The starting design was a 91-residue minibinder that laid the face of its β-sheet against helices and an adjoining loop of its target, a putative GNAT family N-acyltransferase from Sinobacterium. All structures and binding outcomes here were computed, and none was checked by experiment.

Target sequence: MTTLNSSKIKVQPVNWFNYQKELTEIRTKVFIEEQSCPPDEEWDEYDRSSKHFIAYQDDIVLGCGRLMESGQIGRMAVYKHARGLGVGGAILATIVKYCAANNIENVMLNAQTHAIGFYQRYGFEATGDTFMEAGIPHQKMTLSN

Starting binder sequence: MSGRERVERIVREVMREFEDEYEIELVSIGRKGGLFFIALRARNRRTGREQIIVYMLHNVDDMSWEEIAEKLEEAREDFRRELREKLEELR

Structure prediction before any mutation:
Amino acid sequence: MTTLNSSKIKVQPVNWFNYQKELTEIRTKVFIEEQSCPPDEEWDEYDRSSKHFIAYQDDIVLGCGRLMESGQIGRMAVYKHARGLGVGGAILATIVKYCAANNIENVMLNAQTHAIGFYQRYGFEATGDTFMEAGIPHQKMTLSN
Amino acid sequence: MSGRERVERIVREVMREFEDEYEIELVSIGRKGGLFFIALRARNRRTGREQIIVYMLHNVDDMSWEEIAEKLEEAREDFRRELREKLEELR
């Protein structure tokens, strides 16, 4: 049992080729095993060209996120034991900072509707209609510049 | 026998080693983005506990199905071990 504490959560930008084992472990556990995402739908062609982000505390992997070249954020996953402790926020904050530093202007994501409040705290605004994806309601959110 | 059929044969041979205690369904075998993956749904016949189990080979971008079959054959013991470990969680 690992209990998270006040030591800093570190988020590292990584590329797919060098970190795909770590990234696929996190995403398999969270999306496929826990959330029942069909395995054929979890992996896509954008992973290779995307910037990925892995969160750590004391060298323990806690979660990940993905930023596509288009500016779309996705694949935000935090291990169950690490939820509610600011990990998702640390990942998202790092991605937003990365986007600003690299002049990526069309930053957006498709949020599960129960998570809209989380993304709003980081400057995202919900737009458009609710839609279904993998049986879960979603809404597009864009980053306000 | 095609490489794809050979891959499936290897997977089913390993699955059968555990069929006395577990009901195991092959959900999918696929490749995408340089990944090869096997997804199984397993249920312990006694406890009823159930889980999706995923086994992966990485960096298979330029491999034919025949090469993947060879790589999976070489990894048969690793696949068996990981499957056994995951199945133990259902006890």

At the centre, binder residues K32, L35, F37 and M56 gathered around target W43, with K32 also hydrogen bonding to the target backbone. Binder A39 rested on target P39, and binder V54 on target T28 and I32. Binder H58 and N59 met the target helix carrying Q20, K21 and T24. Salt bridges joined binder D61 to target R48 and binder K86 to target E33.

## Design 1: L35A

L35A, on the binder's second strand, was predicted to impair binding severely. The leucine had lain against target W16, T24 and W43, and with alanine the binder could no longer be placed reliably. A methyl group was probably too small to fill the space beside the tryptophans.

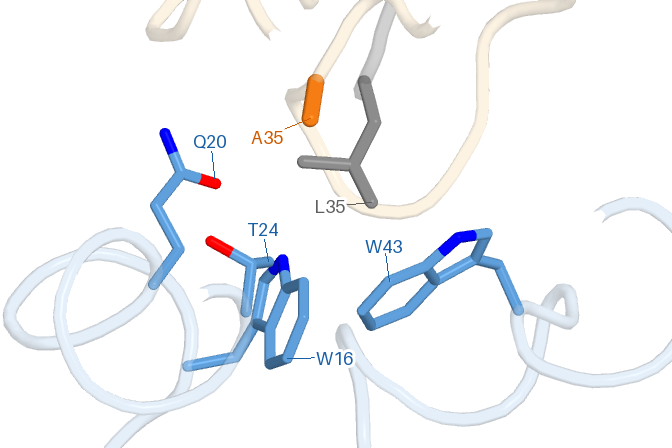
L35A beside target W16, Q20, T24 and W43, with the old side chain in gray, the new one in orange and target residues in blue. In every panel, a dashed line is a polar contact in that particular model; only those that persist from model to model count as bonds in the text.

## Design 2: H58K

With H58K on the third strand, the modelled interface deteriorated sharply. Histidine had rested on target Q20 and K21 and hydrogen bonded to T24, whereas the lysine variant gave no trustworthy binding arrangement. Losing a flat ring and placing a positive charge near target K21 may both have contributed.

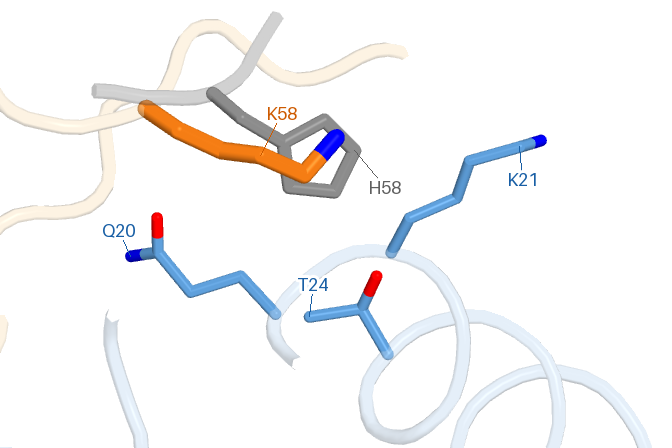
H58K with target Q20, K21 and T24.

## Design 3: M56Q

M56Q, also on the third strand, greatly impaired predicted binding. Methionine had contacted target T24 and W43, and with glutamine the binder's position became uncertain. The side chains are similar in length, which suggested that a polar amide was a poor substitute for nonpolar surface next to the tryptophan.

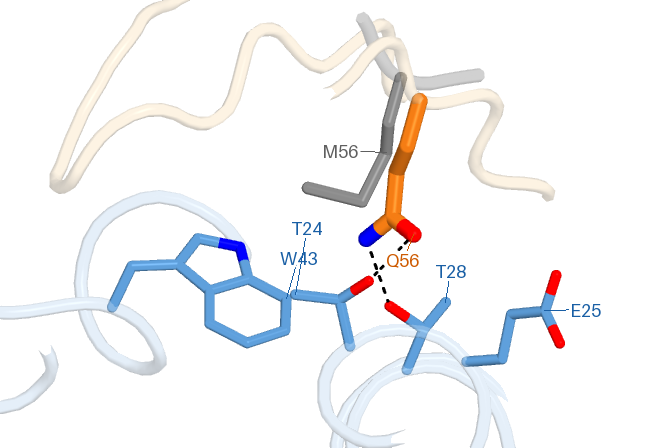
M56Q among target T24, E25, T28 and W43.

## Design 4: F37W

The modelled interface improved with F37W on the second strand, and this design became the parent sequence. Like phenylalanine, tryptophan lay against target P39, D40 and W43, and its broader ring plausibly covered them better. Elsewhere, binder V54 gained a backbone hydrogen bond to target E33, while binder A39 eased away from target P39 and binder N59 lost its backbone hydrogen bond to target Q20.

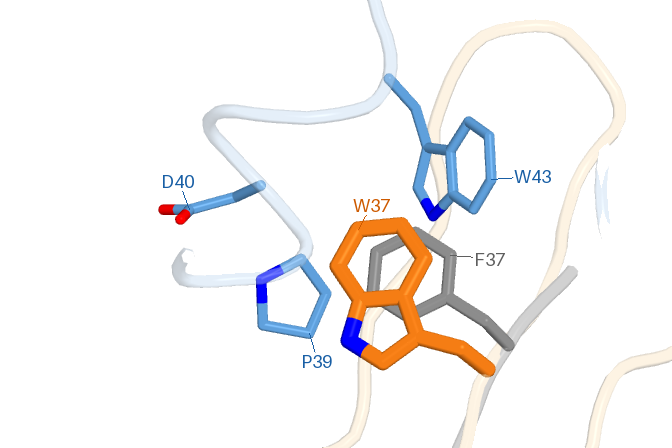
F37W against target P39, D40 and W43.

## Design 5: D61E

D61E, in a binder loop, left predicted binding about the same and was not kept. Aspartate had formed a salt bridge with target R48, which the longer glutamate only grazed. That ion pair therefore seemed to contribute little.

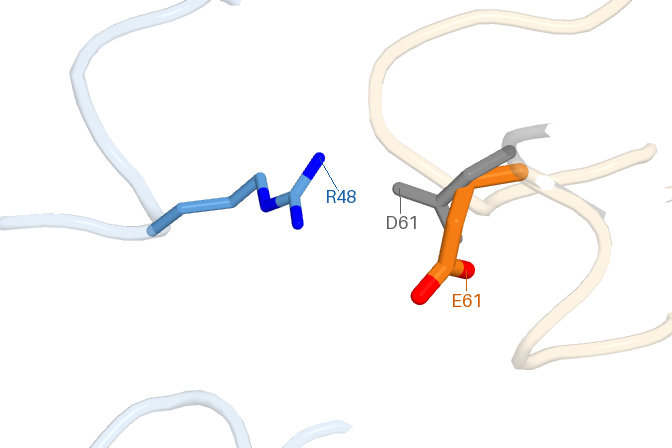
D61E next to target R48.

## Design 6: K86R

K86R, on the binder's second helix, made no appreciable difference to the modelled interface, so the parent sequence stood. Arginine preserved the salt bridge with target E33 but also sat near the positively charged target K29. Repulsion there may have offset any benefit from the larger charged group.

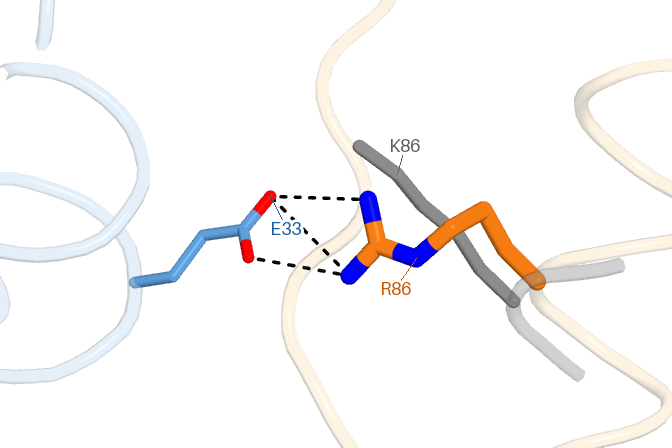
K86R with target E33.

## Design 7: I52F

The third-strand mutation I52F was predicted to impair binding. Isoleucine had only brushed target I32 and E33, while phenylalanine settled against target S36. The contacts did not explain the decline, but a new contact was evidently no guarantee of improvement.

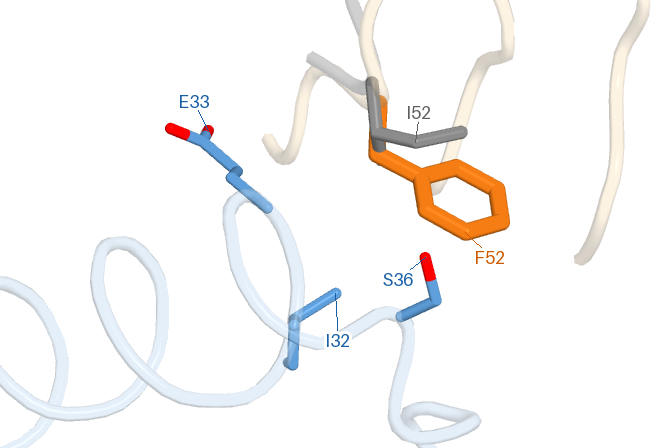
I52F near target I32, E33 and S36.

## Design 8: G34Y

The modelled interface deteriorated badly with G34Y, in the loop before the second strand. Glycine had scarcely reached target R48, whereas tyrosine pressed on target W16, Q20 and R48. The loop may have needed a backbone shape that glycine adopts easily, or the ring may have crowded the site.

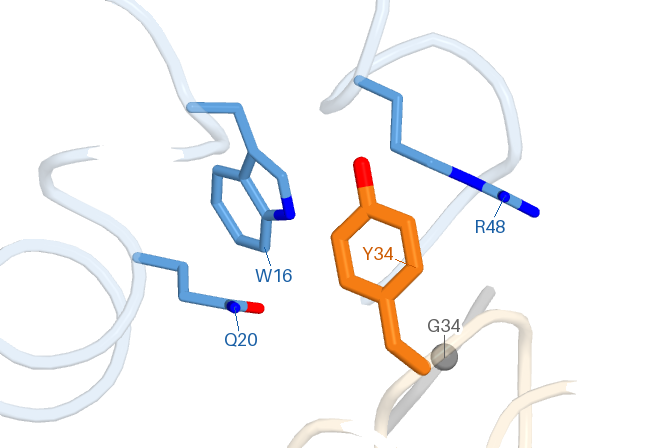
G34Y among target W16, Q20 and R48.

## Design 9: W37R

W37R was predicted to impair binding heavily. Arginine still lay against target P39 and D40 and added a salt bridge to D40, but it gave up the contact with target W43. Binder S28 gained a hydrogen bond to target D40 and binder A39 returned to target P39, while the hydrogen bonds from binder K32 to target D40 and from binder V54 to target E33 disappeared. Charge pairing apparently could not replace an aromatic ring here.

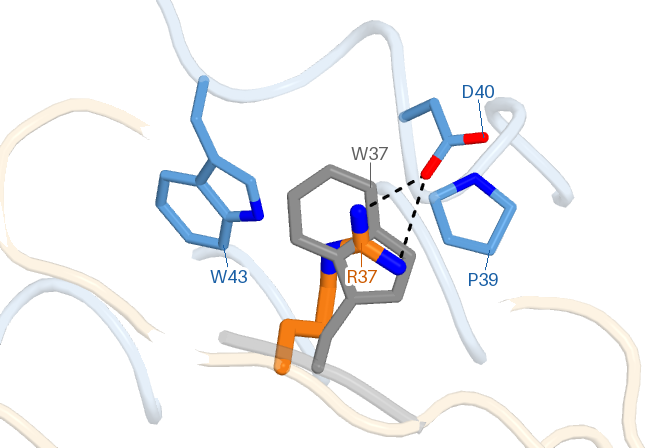
W37R with target P39, D40 and W43.

## Design 10: L35F

L35F caused a large deterioration of the modelled interface. Phenylalanine still met target W16 and W43 but no longer T24, which also lost its hydrogen bond from binder H58. Together with the alanine result, this suggested a site fitted to the size and branched shape of leucine, where being nonpolar was not enough.

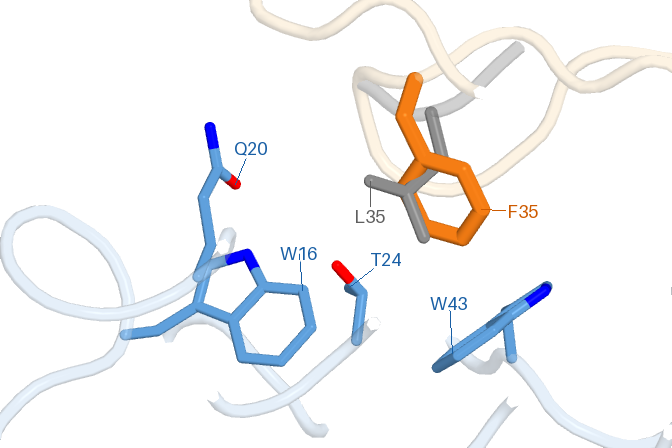
L35F beside target W16, Q20, T24 and W43.

## Design 11: D61P

Predicted binding was impaired by D61P. The salt bridge to target R48 gave way to a marginal contact, and binder V54 lost its backbone hydrogen bond to target E33. Since glutamate had dropped the same salt bridge at no evident cost, proline's constraint on the loop backbone was the likelier cause.

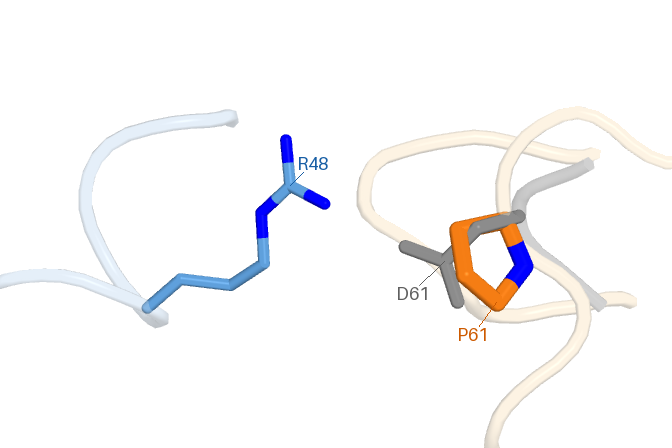
D61P next to target R48.

## Design 12: E89D

The modelled interface was essentially unchanged by E89D on the second helix, and the mutation was not carried forward. Both glutamate and aspartate made only glancing contact with target K29, so shortening this side chain probably had little to disturb.

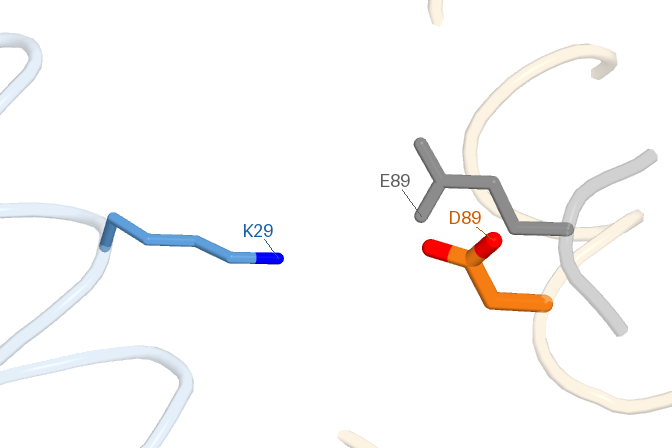
E89D near target K29.

## Design 13: A39L

A39L, on the second strand, was predicted to impair binding greatly. Alanine had hardly touched target P39 in the parent sequence, while leucine contacted both P39 and I32 of the target. However, binder K32 lost its packing and hydrogen bond with target W43, and binder L35 came off target T24. The added bulk seemed to act as a wedge, shifting the sheet away from its central contacts.

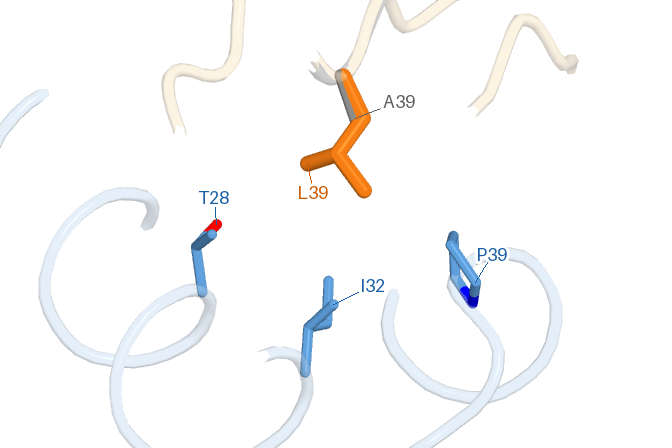
A39L with target T28, I32 and P39, the old binder superimposed on the new pose.

## Design 14: M56S

With M56S, the modelled interface deteriorated steeply. Serine made no lasting contact where methionine had met target T24 and W43. Binder G33 gained a backbone hydrogen bond to target W16, and binder V54 lost its own to target E33. As with glutamine, the likely problem was too little nonpolar bulk against the target's W43.

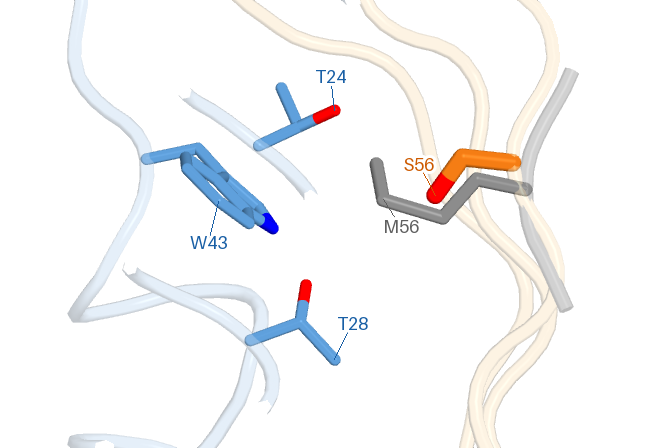
M56S facing target T24, T28 and W43.

## Design 15: M56Y

M56Y was predicted to improve binding and joined F37W in the parent sequence. Tyrosine kept the packing against target W43 and added hydrogen bonds to target T28 and W43. Unlike glutamine or serine, it offered a polar group on a large ring, which probably let it serve both roles.

Nearby, binder H58 exchanged its hydrogen bond to target T24 for one to Q20, while still resting on T24. Binder L35 lost touch with target W16, and the backbone hydrogen bond from binder V54 to target E33 disappeared, so neither seemed essential.

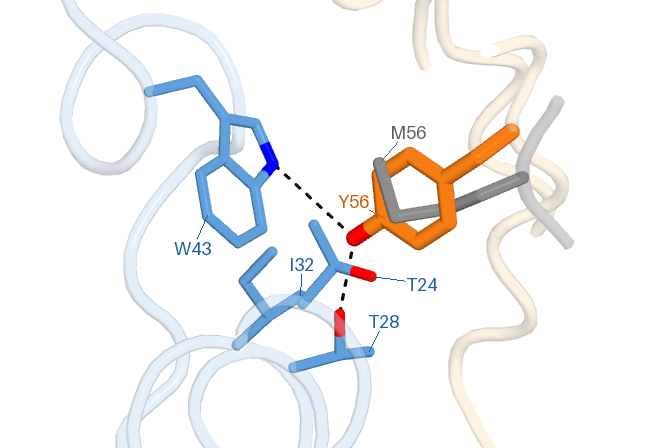
M56Y among target T24, T28, I32 and W43.

## Design 16: K32H

The modelled interface deteriorated with K32H on the first strand. Histidine stayed against target D44 but lacked lysine's hydrogen bonds to the backbone of target D40 and W43. Packing of binder Y56 on target T28 and a salt bridge from binder K86 to target E33 appeared, without making up the difference. Lysine's long reach and charged tip probably suited the backbone carbonyls better.

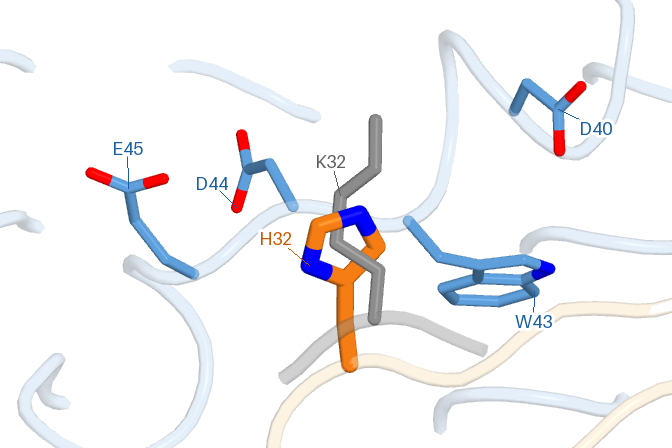
K32H beside target D40, W43, D44 and E45.

## Design 17: H58F

H58F improved the modelled interface and was added to the parent sequence. Phenylalanine covered target Q20, K21 and T24 as histidine had, though without the hydrogen bond to Q20. Given the earlier lysine result, this site seemed to favor a flat, nonpolar ring lying on the carbon portions of those polar side chains.

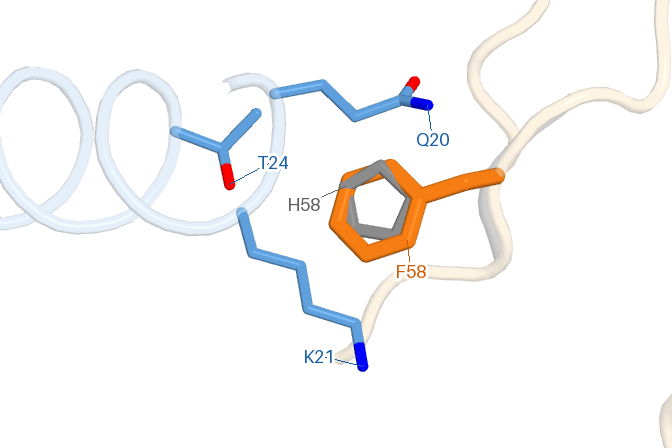
H58F against target Q20, K21 and T24.

## Design 18: Y56F

Y56F was predicted to impair binding, so tyrosine stayed. The ring still contacted target T24 and W43, but the hydrogen bonds to target T28 and W43 went with the hydroxyl. Binder K32 also lost its bonds to the target backbone, and binder W37 left target P39. New hydrogen bonds from binder S28 and W37 to target D40, and contact between binder A39 and target P39, did not compensate. The hydroxyl probably helped hold the sheet in position.

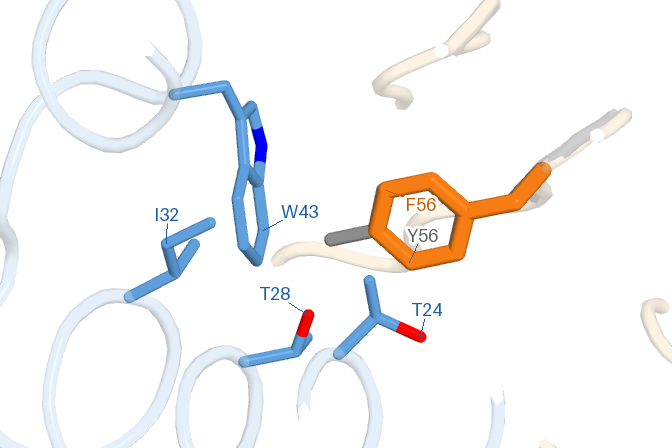
Y56F among target T24, T28, I32 and W43.

## The final design and what the target favored

The best design overall was design 17, which combined F37W, M56Y and H58F and was predicted to bind far better than the starting design.

Final binder sequence: MSGRERVERIVREVMREFEDEYEIELVSIGRKGGLFWIALRARNRRTGREQIIVYYLFNVDDMSWEEIAEKLEEAREDFRRELREKLEELR

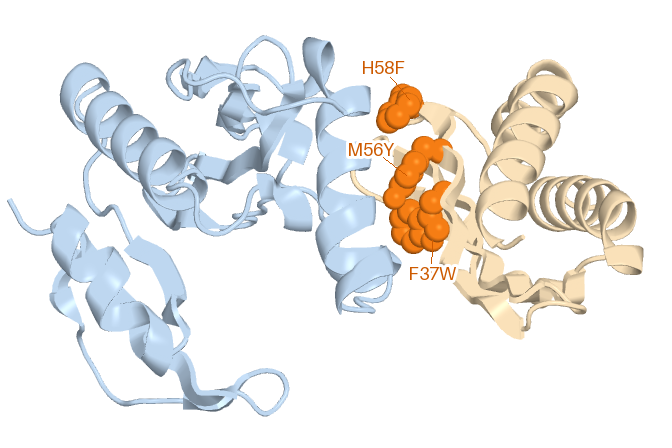
The whole final complex, with the target in pale blue, the binder in pale orange and the side chains changed by F37W, M56Y and H58F as orange spheres.

The predictions favored a closely fitted, largely aromatic sheet face around target W43 and T24. On the binder, that meant leucine at 35 against both residues, tryptophan at 37 over target P39, D40 and W43, and tyrosine at 56 to combine packing with hydrogen bonds to target T28 and W43. Phenylalanine suited binder position 58, along target Q20, K21 and T24, and lysine suited position 32, reaching the backbone of target D40 and W43. Binder V54 on target T28, N59 on target F17 and Q20, and D61 on target R48 completed the interface.

Swaps that preserved charge at binder positions 61, 86 and 89 made little predicted difference. The predictions disfavored small or flexible polar side chains at binder position 56, long positively charged ones at 37 and 58, alanine or phenylalanine at 35, histidine at 32 and proline at 61. They also disfavored extra bulk at binder positions 34, 39 and 52, even when it brought new contacts with the target.